Fitting a helical minibinder to an aromatic loop and a charged sheet

An exposed aromatic loop beside strands rich in charged and polar residues poses a double problem: a binder must cover the rings while offering partners to the polar groups it takes away from water. The target here, a putative beta-lactamase-inhibitor-like PepSY-like domain-containing protein from Sphingobacterium, presented such a site. All structures were modeled, and the effects on binding were computed estimates, untested by experiment.

Target sequence: MRRRHISFFGFLILVLSAAGASGQDKNSSVAKLPQKAKDFLNAHYARIDVASVSEDVQSWFESNVYRVILRDGKRIAFDESGNWKEVDGKRAALPFNLIPADVRAYVARSFPRTEVVRMKRNKHRYHVAISNGLQLEFNNKGEFIKIKQQ

Starting binder, 84 residues with two helices: QNPSAGMTPPERAERHHRELLEPRRPDQRLLGELMRQLGELLAEIAAGGGRMTPAQEERLEELIRRIKDTNDDLKDIEEDLASD

Here is the predicted structure of the unmutated complex.
């Protein structure tokens, strides 16, 4: 007896672009990103080539995540709509305009010799790593909450 | 802006913790309602022989999208509450 099952098949599509000699050739894995994610990369990381893009397929009731690795090792995660969820600059400062102004002001005043090197967000909070190893939390209005205990 | 690192009483932390609690119950209720609507839609499709109309396909996609968004938000709330 045959039954039709509507199953969600998560297809993990790993697309590696052979960069080749063509200077005009676009990375086909970048073409799979939502437009907002492409715009983000062009606005903040235009000078760094994309090394890989993967889609982290979740359960049917959870959003998938696009994970971008740049050739210098920086990492960006985007949600299905192309909104950034996490930016990891490794040891380098994040782009100035990426950091909410109130977060920048707090870090500059409270930790004057540090840079923001990683940032993760959801609808309610920013999680901010600074170059001295501390992790800070702010609400979605940029108000400081606490230094996260390790 | 609150210049707060050296000045903070536990009251600031409690206020921000409470701010996470505000959306939690509405999200739980919404998720339950969306799951109920999904069940009704699936029953409607089954009653029609399992073939979806274009309107039902669009409705199903919308419900799944809203369920994902609501569940993602609940997971984020629970993770932040657990770290408080």
């Amino acid at each position: 007896m045959r039954r039709r099952h509507i199953s969600f098949f998560g297809f993990l599509i790993l697309v590696l672009s052979a960069a080749g000699a063509s200077g005009q050739d676009k990375n086909s894995s970048v073409a799979k990103l939502p437009q907002k994610a492409k715009d983000f990369l062009n606005a903040h990381y235009a000078r760094i080539d994309v090394a890989s893009v993967s889609e982290d397929v979740q359960s049917w009731f959870e959003s998938n995540v696009y994970r971008v690795i740049l050739r210098d090792g920086k990492r960006i995660a985007f949600d299905e709509s192309g909104n950034w969820k996490e930016v990891d600059g490794k040891r380098a400062a994040l782009p100035f305009n990426l950091i909410p102004a109130d977060v920048r002001a707090y870090v500059a005043r409270s930790f004057p010799r540090t840079e923001v090197v990683r940032m993760k967000r959801n609808k309610h909070r920013y999680h901010v790593a600074i170059s001295n190893g501390l992790q800070l939390e702010f609400n979605n209005k940029g108000e400081f909450i606490k230094i996260k205990q390790q | 802006q609150n210049p707060s690192a050296g000045m903070t009483p536990p009251e600031r932390a409690e206020r921000h913790h409470r701010e996470l609690l505000e959306p939690r119950r509405p999200d739980q209720r919404l998720l339950g309602e969306l799951m109920r609507q999904l069940g009704e839609l699936l029953a409607e499709i089954a009653a029609g022989g399992g073939r979806m109309t274009p309107a039902q396909e669009e409705r199903l996609e919308e419900l799944i999208r809203r369920i994902k968004d609501t569940n993602d938000d609940l997971k984020d709330i629970e993770e932040d509450l657990a770290s408080d």

Each variant was compared with its parent, the best design up to that point.

The first variant was H17E/M35L/N71I. Binder H17 had grazed target R125, M35 had rested on target W60, and N71 had hydrogen-bonded to the backbone of target F61. The prediction was a probable impairment of binding. The binder shifted, with L35 meeting target F8 and I71 lying against F61. An isoleucine side chain cannot hydrogen-bond, which may explain part of the loss.

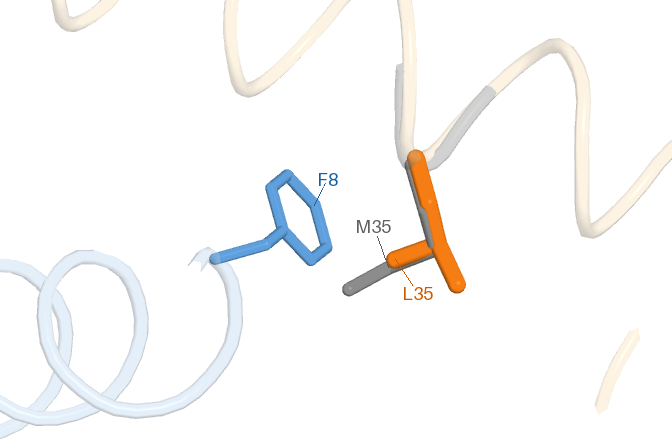
M35L near target F8, with the old binder laid onto the new pose, the old side chain gray, the new one orange and target residues blue. Each close-up shows one of several predicted models, with close polar atoms joined by dashes; the text goes by what most predictions agree on, which may be fewer bonds.

In R15E/H16M/L20M, binder R15 had formed a salt bridge with target E143, H16 had touched target R125, N139 and I145, and L20 had leaned on target H124 and R125. In the model, the change seemed to hurt badly. No reliable pose emerged, so repulsion between binder E15 and target E143 was only a possible cause.

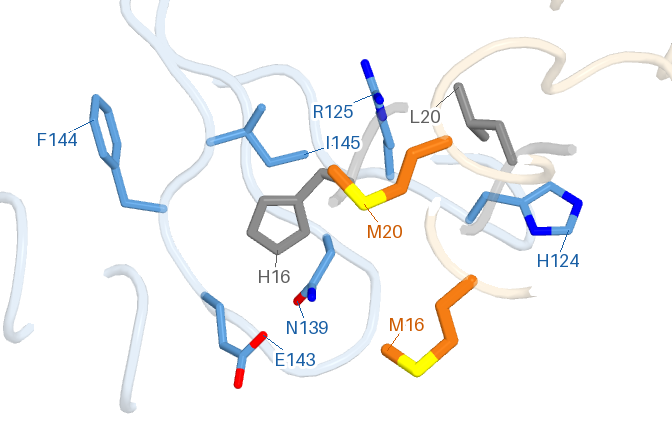
H16M and L20M laid onto the parent's pose, near target H124, R125, N139 and I145.

D80E lengthened a binder side chain that hydrogen-bonded to target N122 and H127 and lay against target R125. The computed verdict was roughly neutral for binding. Glutamate kept these contacts and added packing against H127, but approached the like charge of target E137, so gain and penalty may have canceled.

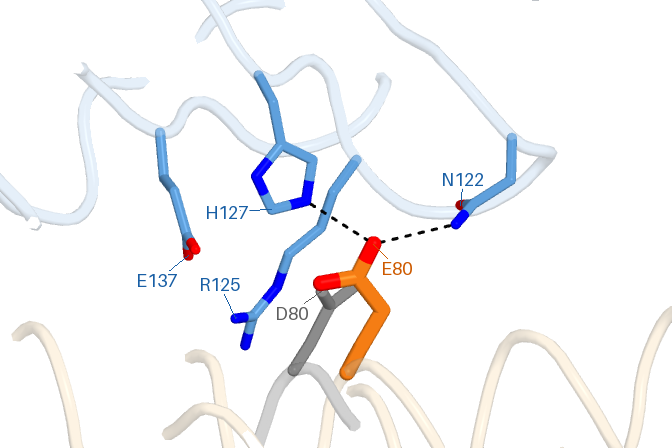
D80E with target N122, R125, H127 and E137.

R15Y/L20F/K75G replaced the binder's salt-bridge partners for target E143 and E62, along with the leucine beside target H124 and R125. A large impairment was predicted. The binder could not be placed with confidence. Losing two ion pairs was a plausible reason, though the bulkier F20 could also have contributed.

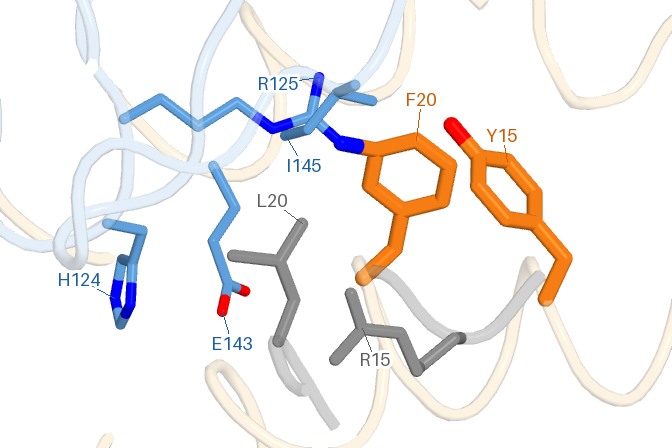
L20F and R15Y with target H124, R125, E143 and I145.

Next came P23D/M35F/E58R. Binder P23 had touched target H124, M35 had touched target W60, and E58 had no lasting partner. The change seemed to help predicted binding, and this variant became the parent. In a shifted pose, D23 and F35 kept the same partners and R58 stayed free, while binder S83 gained a hydrogen bond to target E137 and binder H16 lost its backbone bond to target R125. A phenyl ring may suit tryptophan's flat face, but no single mutation could be credited.

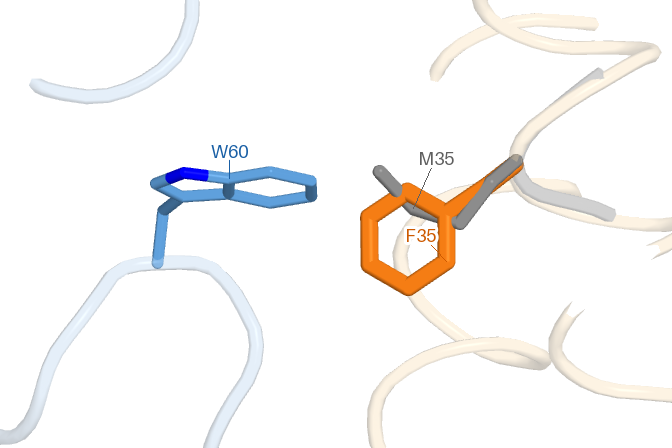
M35F beside target W60, with the old binder laid onto the new pose.

In Q1M/I77V/D84Q, binder Q1 had no steady contact, I77 had rested on target H124, and D84 had paired with target R125 and K146, close to the like charge of target E137. The model judged the variant strongly destabilizing for binding. V77 still reached H124, but the pose moved and Q84 only brushed the two basic residues. The lost salt bridges probably outweighed any relief from repulsion.

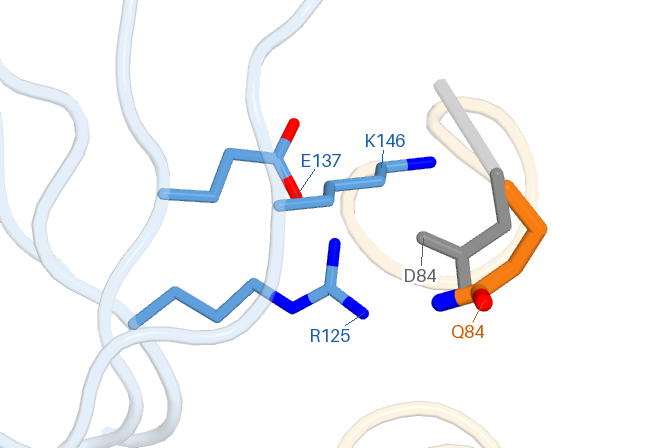
D84Q with target R125, E137 and K146.

A46R/I67L/D84N altered the same aspartate, together with binder A46, which had no stable partner, and I67, which touched target W60 and F61. The prediction was a severe loss of binding. R46 found no partner, L67 retained only W60, and N84 held target K146 through a backbone hydrogen bond alone. Asparagine has aspartate's size without its charge, again suggesting that the charge mattered.

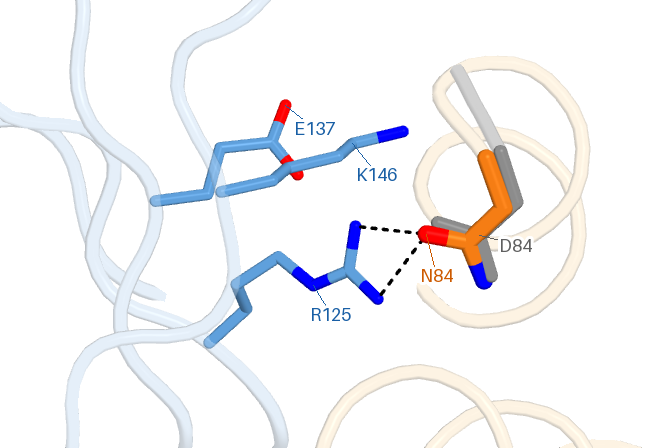
D84N with target R125, E137 and K146.

H16Q exchanged a binder histidine that lay against target N139 and I145. The mutation appeared to improve modeled binding and was carried forward into the new parent. Q16 hydrogen-bonded to target R125 and the backbone of target H124 while still touching N139, and binder P9 and A13 settled onto target F144 and I145, respectively. The flexible amide probably reached polar partners that the rigid ring served less well.

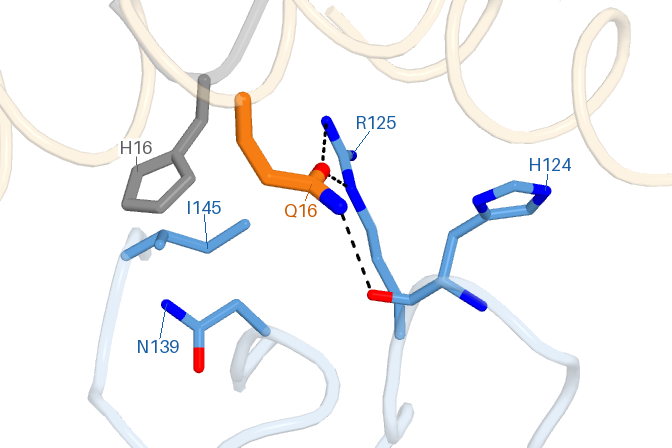
H16Q with target H124, R125, N139 and I145.

In P9D/L42A/I45L, binder P9 had touched target F144, while L42 and I45 lacked steady contacts. The computed effect on binding was about neutral, and the parent stayed. D9 remained on F144 and A42 met target F11, but in the shifted pose binder Q16 lost its bond to target H124. The contacts seemed to have been traded about evenly.

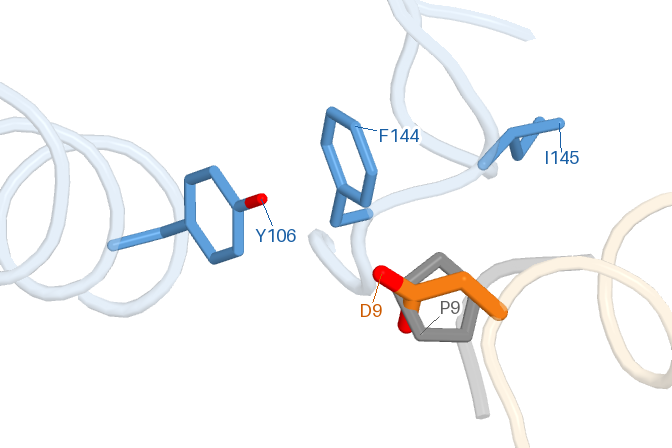
P9D with target Y106, F144 and I145.

D72W/D76N/D84Y removed three acids from the binder's second helix and tail. D72 had hydrogen-bonded to the side chain and backbone of target S63, D76 had touched target N122, and D84 had paired with target R125 and K146. A large drop in binding was expected from the model, which gave no trustworthy pose. Bulky rings were presumably poor substitutes for small carboxylates.

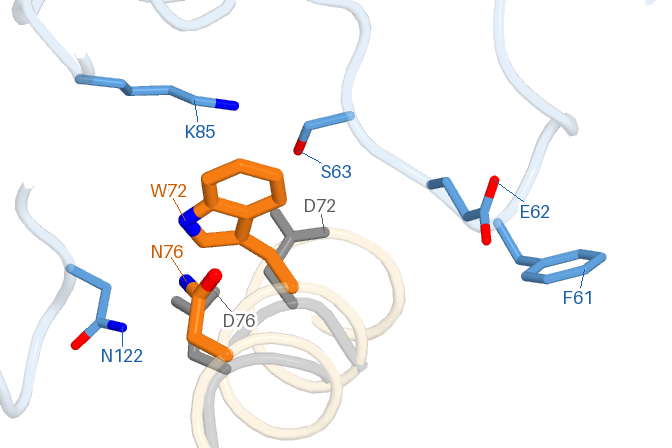
D72W and D76N with target F61, E62, S63, K85 and N122.

In I45W/K68F/S83Q, binder I45 had been unengaged, K68 had lain along target F61 and E62 and paired with target E80, and S83 had hydrogen-bonded to target E137 and K146. The change seemed to damage predicted binding greatly. The binder adopted a different pose, with F68 on target W60, Q83 scarcely reaching K146 and W45 without a partner. Losing polar contacts at two separate points may have released the second helix.

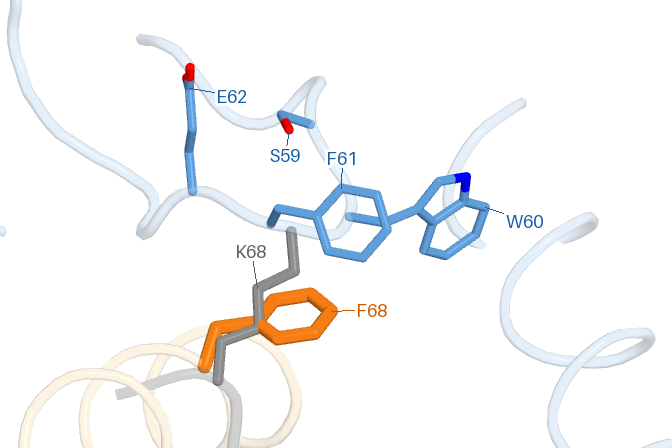
K68F near target W60, F61 and E62, with the old binder laid onto the new pose.

A46F enlarged a binder alanine that just grazed target R4. The modeled verdict was essentially neutral. F46 made no lasting contact, although binder L38 gained one with target F61. The ring apparently had nothing to bury itself against.

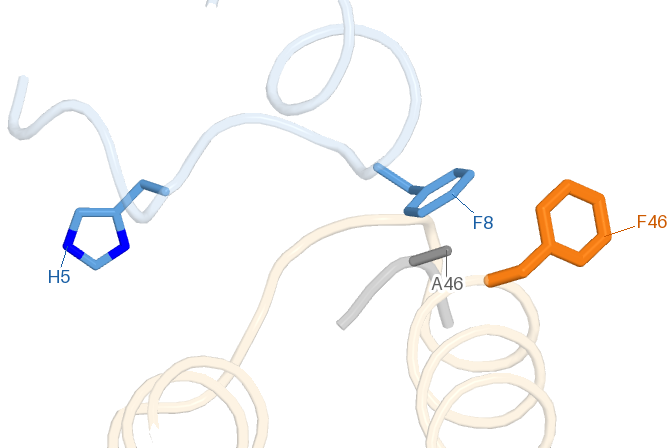
A46F with target H5 and F8.

D76E extended the binder aspartate resting on target N122. Weaker binding was predicted. Yet E76 kept that contact and added a salt bridge to target K85 and a hydrogen bond to the backbone of target K123. These contacts did not explain the result: a busier interface need not be a better one.

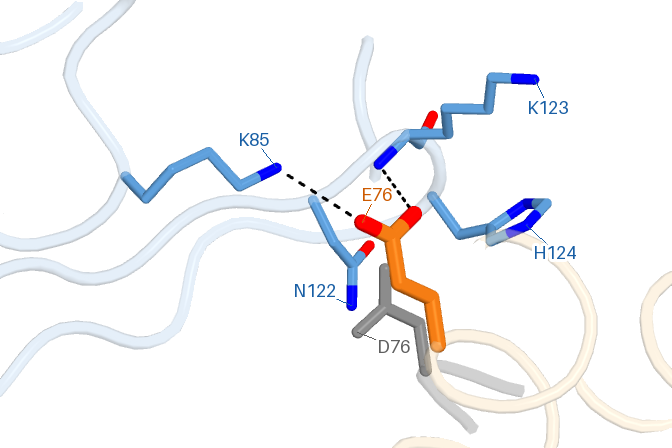
D76E with target K85, N122, K123 and H124.

In L42M/I67V/D80S, binder L42 had no regular partner, I67 had touched target F61, and D80 had bonded to target N122 and H127. The change seemed to hurt in the model. M42 reached target F11 and V67 moved to target W60, while S80 kept N122 but lost H127. That loss, and a broken bond between binder D73 and target H124, may have outweighed the new contacts.

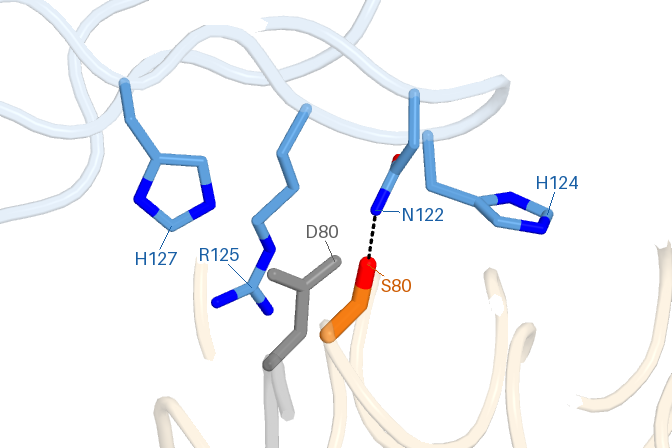
D80S with target N122, H124, R125 and H127.

L20R/D23A/I64L changed binder L20, which leaned on target H124, and D23 and I64, which brushed target H124 and W60, respectively. The computed verdict was strongly destabilizing for binding. A23 lost contact and L64 rested on W60. R20 paired with target E137 but sat near the positive target R125, with which binder Q16 lost contact. Disturbance around that arginine was a likely cost.

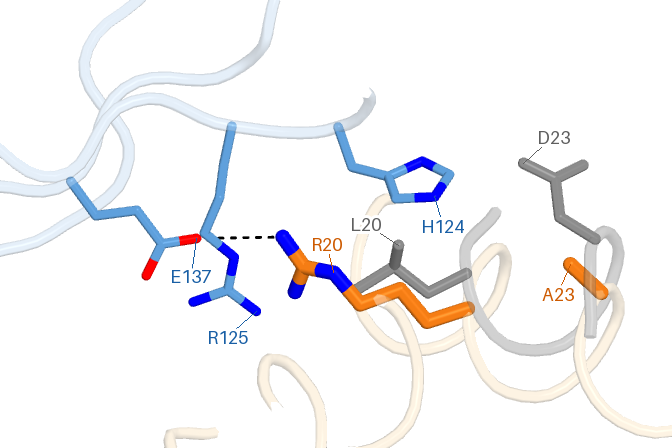
L20R and D23A with target H124, R125 and E137.

L20N/L42P/A43E replaced the same leucine on target H124, plus two binder residues without steady contacts. The prediction was a probable wash. N20 only skimmed target H124 and R125, E43 stayed free, and binder Q16 lost its hydrogen bonds. Binder L38, L41 and P42 gained packing around target F8 and F11, which may have compensated, despite proline's tendency to disrupt helices.

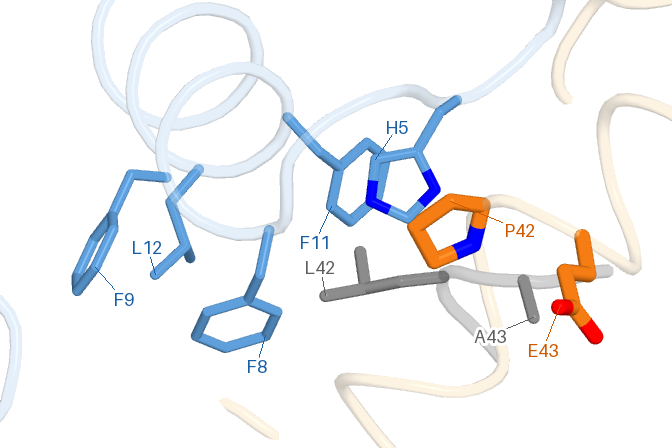
L42P and A43E with target F8, F9, F11 and L12.

D80Q put an amide in place of the binder carboxylate bonded to target N122 and H127. The mutation appeared to weaken computed binding. Q80 bonded to target H127 and E137 but left N122, and binder Q16 lost its hydrogen bonds. Together with the glutamate and serine variants, this suggested that position 80 did best when holding N122 and H127 at once.

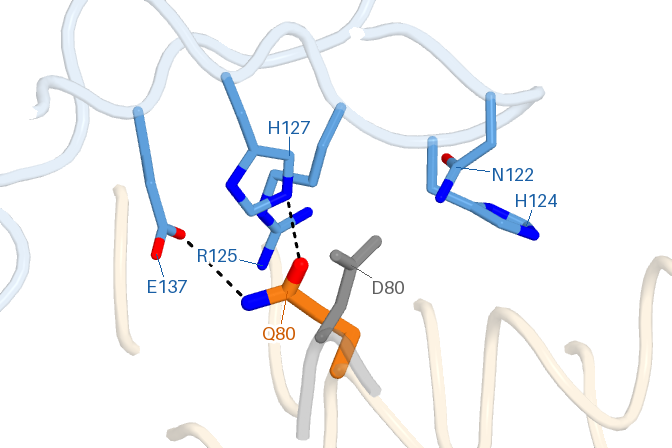
D80Q with target N122, R125, H127 and E137.

The best design overall was H16Q/P23D/M35F/E58R, predicted to bind better than the start and modeled with a confident interface.

Final sequence: QNPSAGMTPPERAERQHRELLEDRRPDQRLLGELFRQLGELLAEIAAGGGRMTPAQERRLEELIRRIKDTNDDLKDIEEDLASD

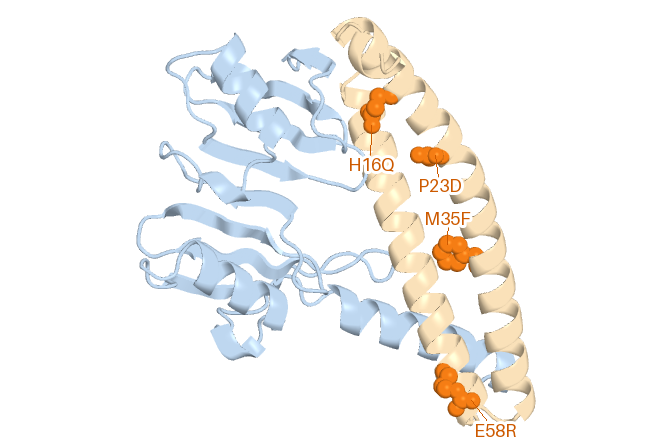
The final complex, with the target pale blue, the binder pale orange and side chains that differ from the start as orange spheres.

On the binder's first helix, the predictions favored glutamine at 16, bonding to target H124 and R125, the only gain traced to a single mutation. Binder P9, R12 and A13 covered target E143 to I145. The target's W60 and F61 were met by nonpolar side chains, binder F35 and I67, although F35 arrived together with D23 and R58.

Along the binder's second helix and tail, the predictions favored keeping the polar partners: K68 for target E80, N71 for the backbone of target F61, D72 for target S63, K75 for target E62, S83 for target E137, and D84 for target R125 and K146. That evidence came from combined mutations, whereas single mutations supported an acid of either length at binder 80 and aspartate over glutamate at 76. The changes to avoid, judging by the variants predicted to fare worst, were neutralizing binder 84, replacing binder R15, putting aromatic rings in place of its polar anchors, and bringing a positive charge next to target R125.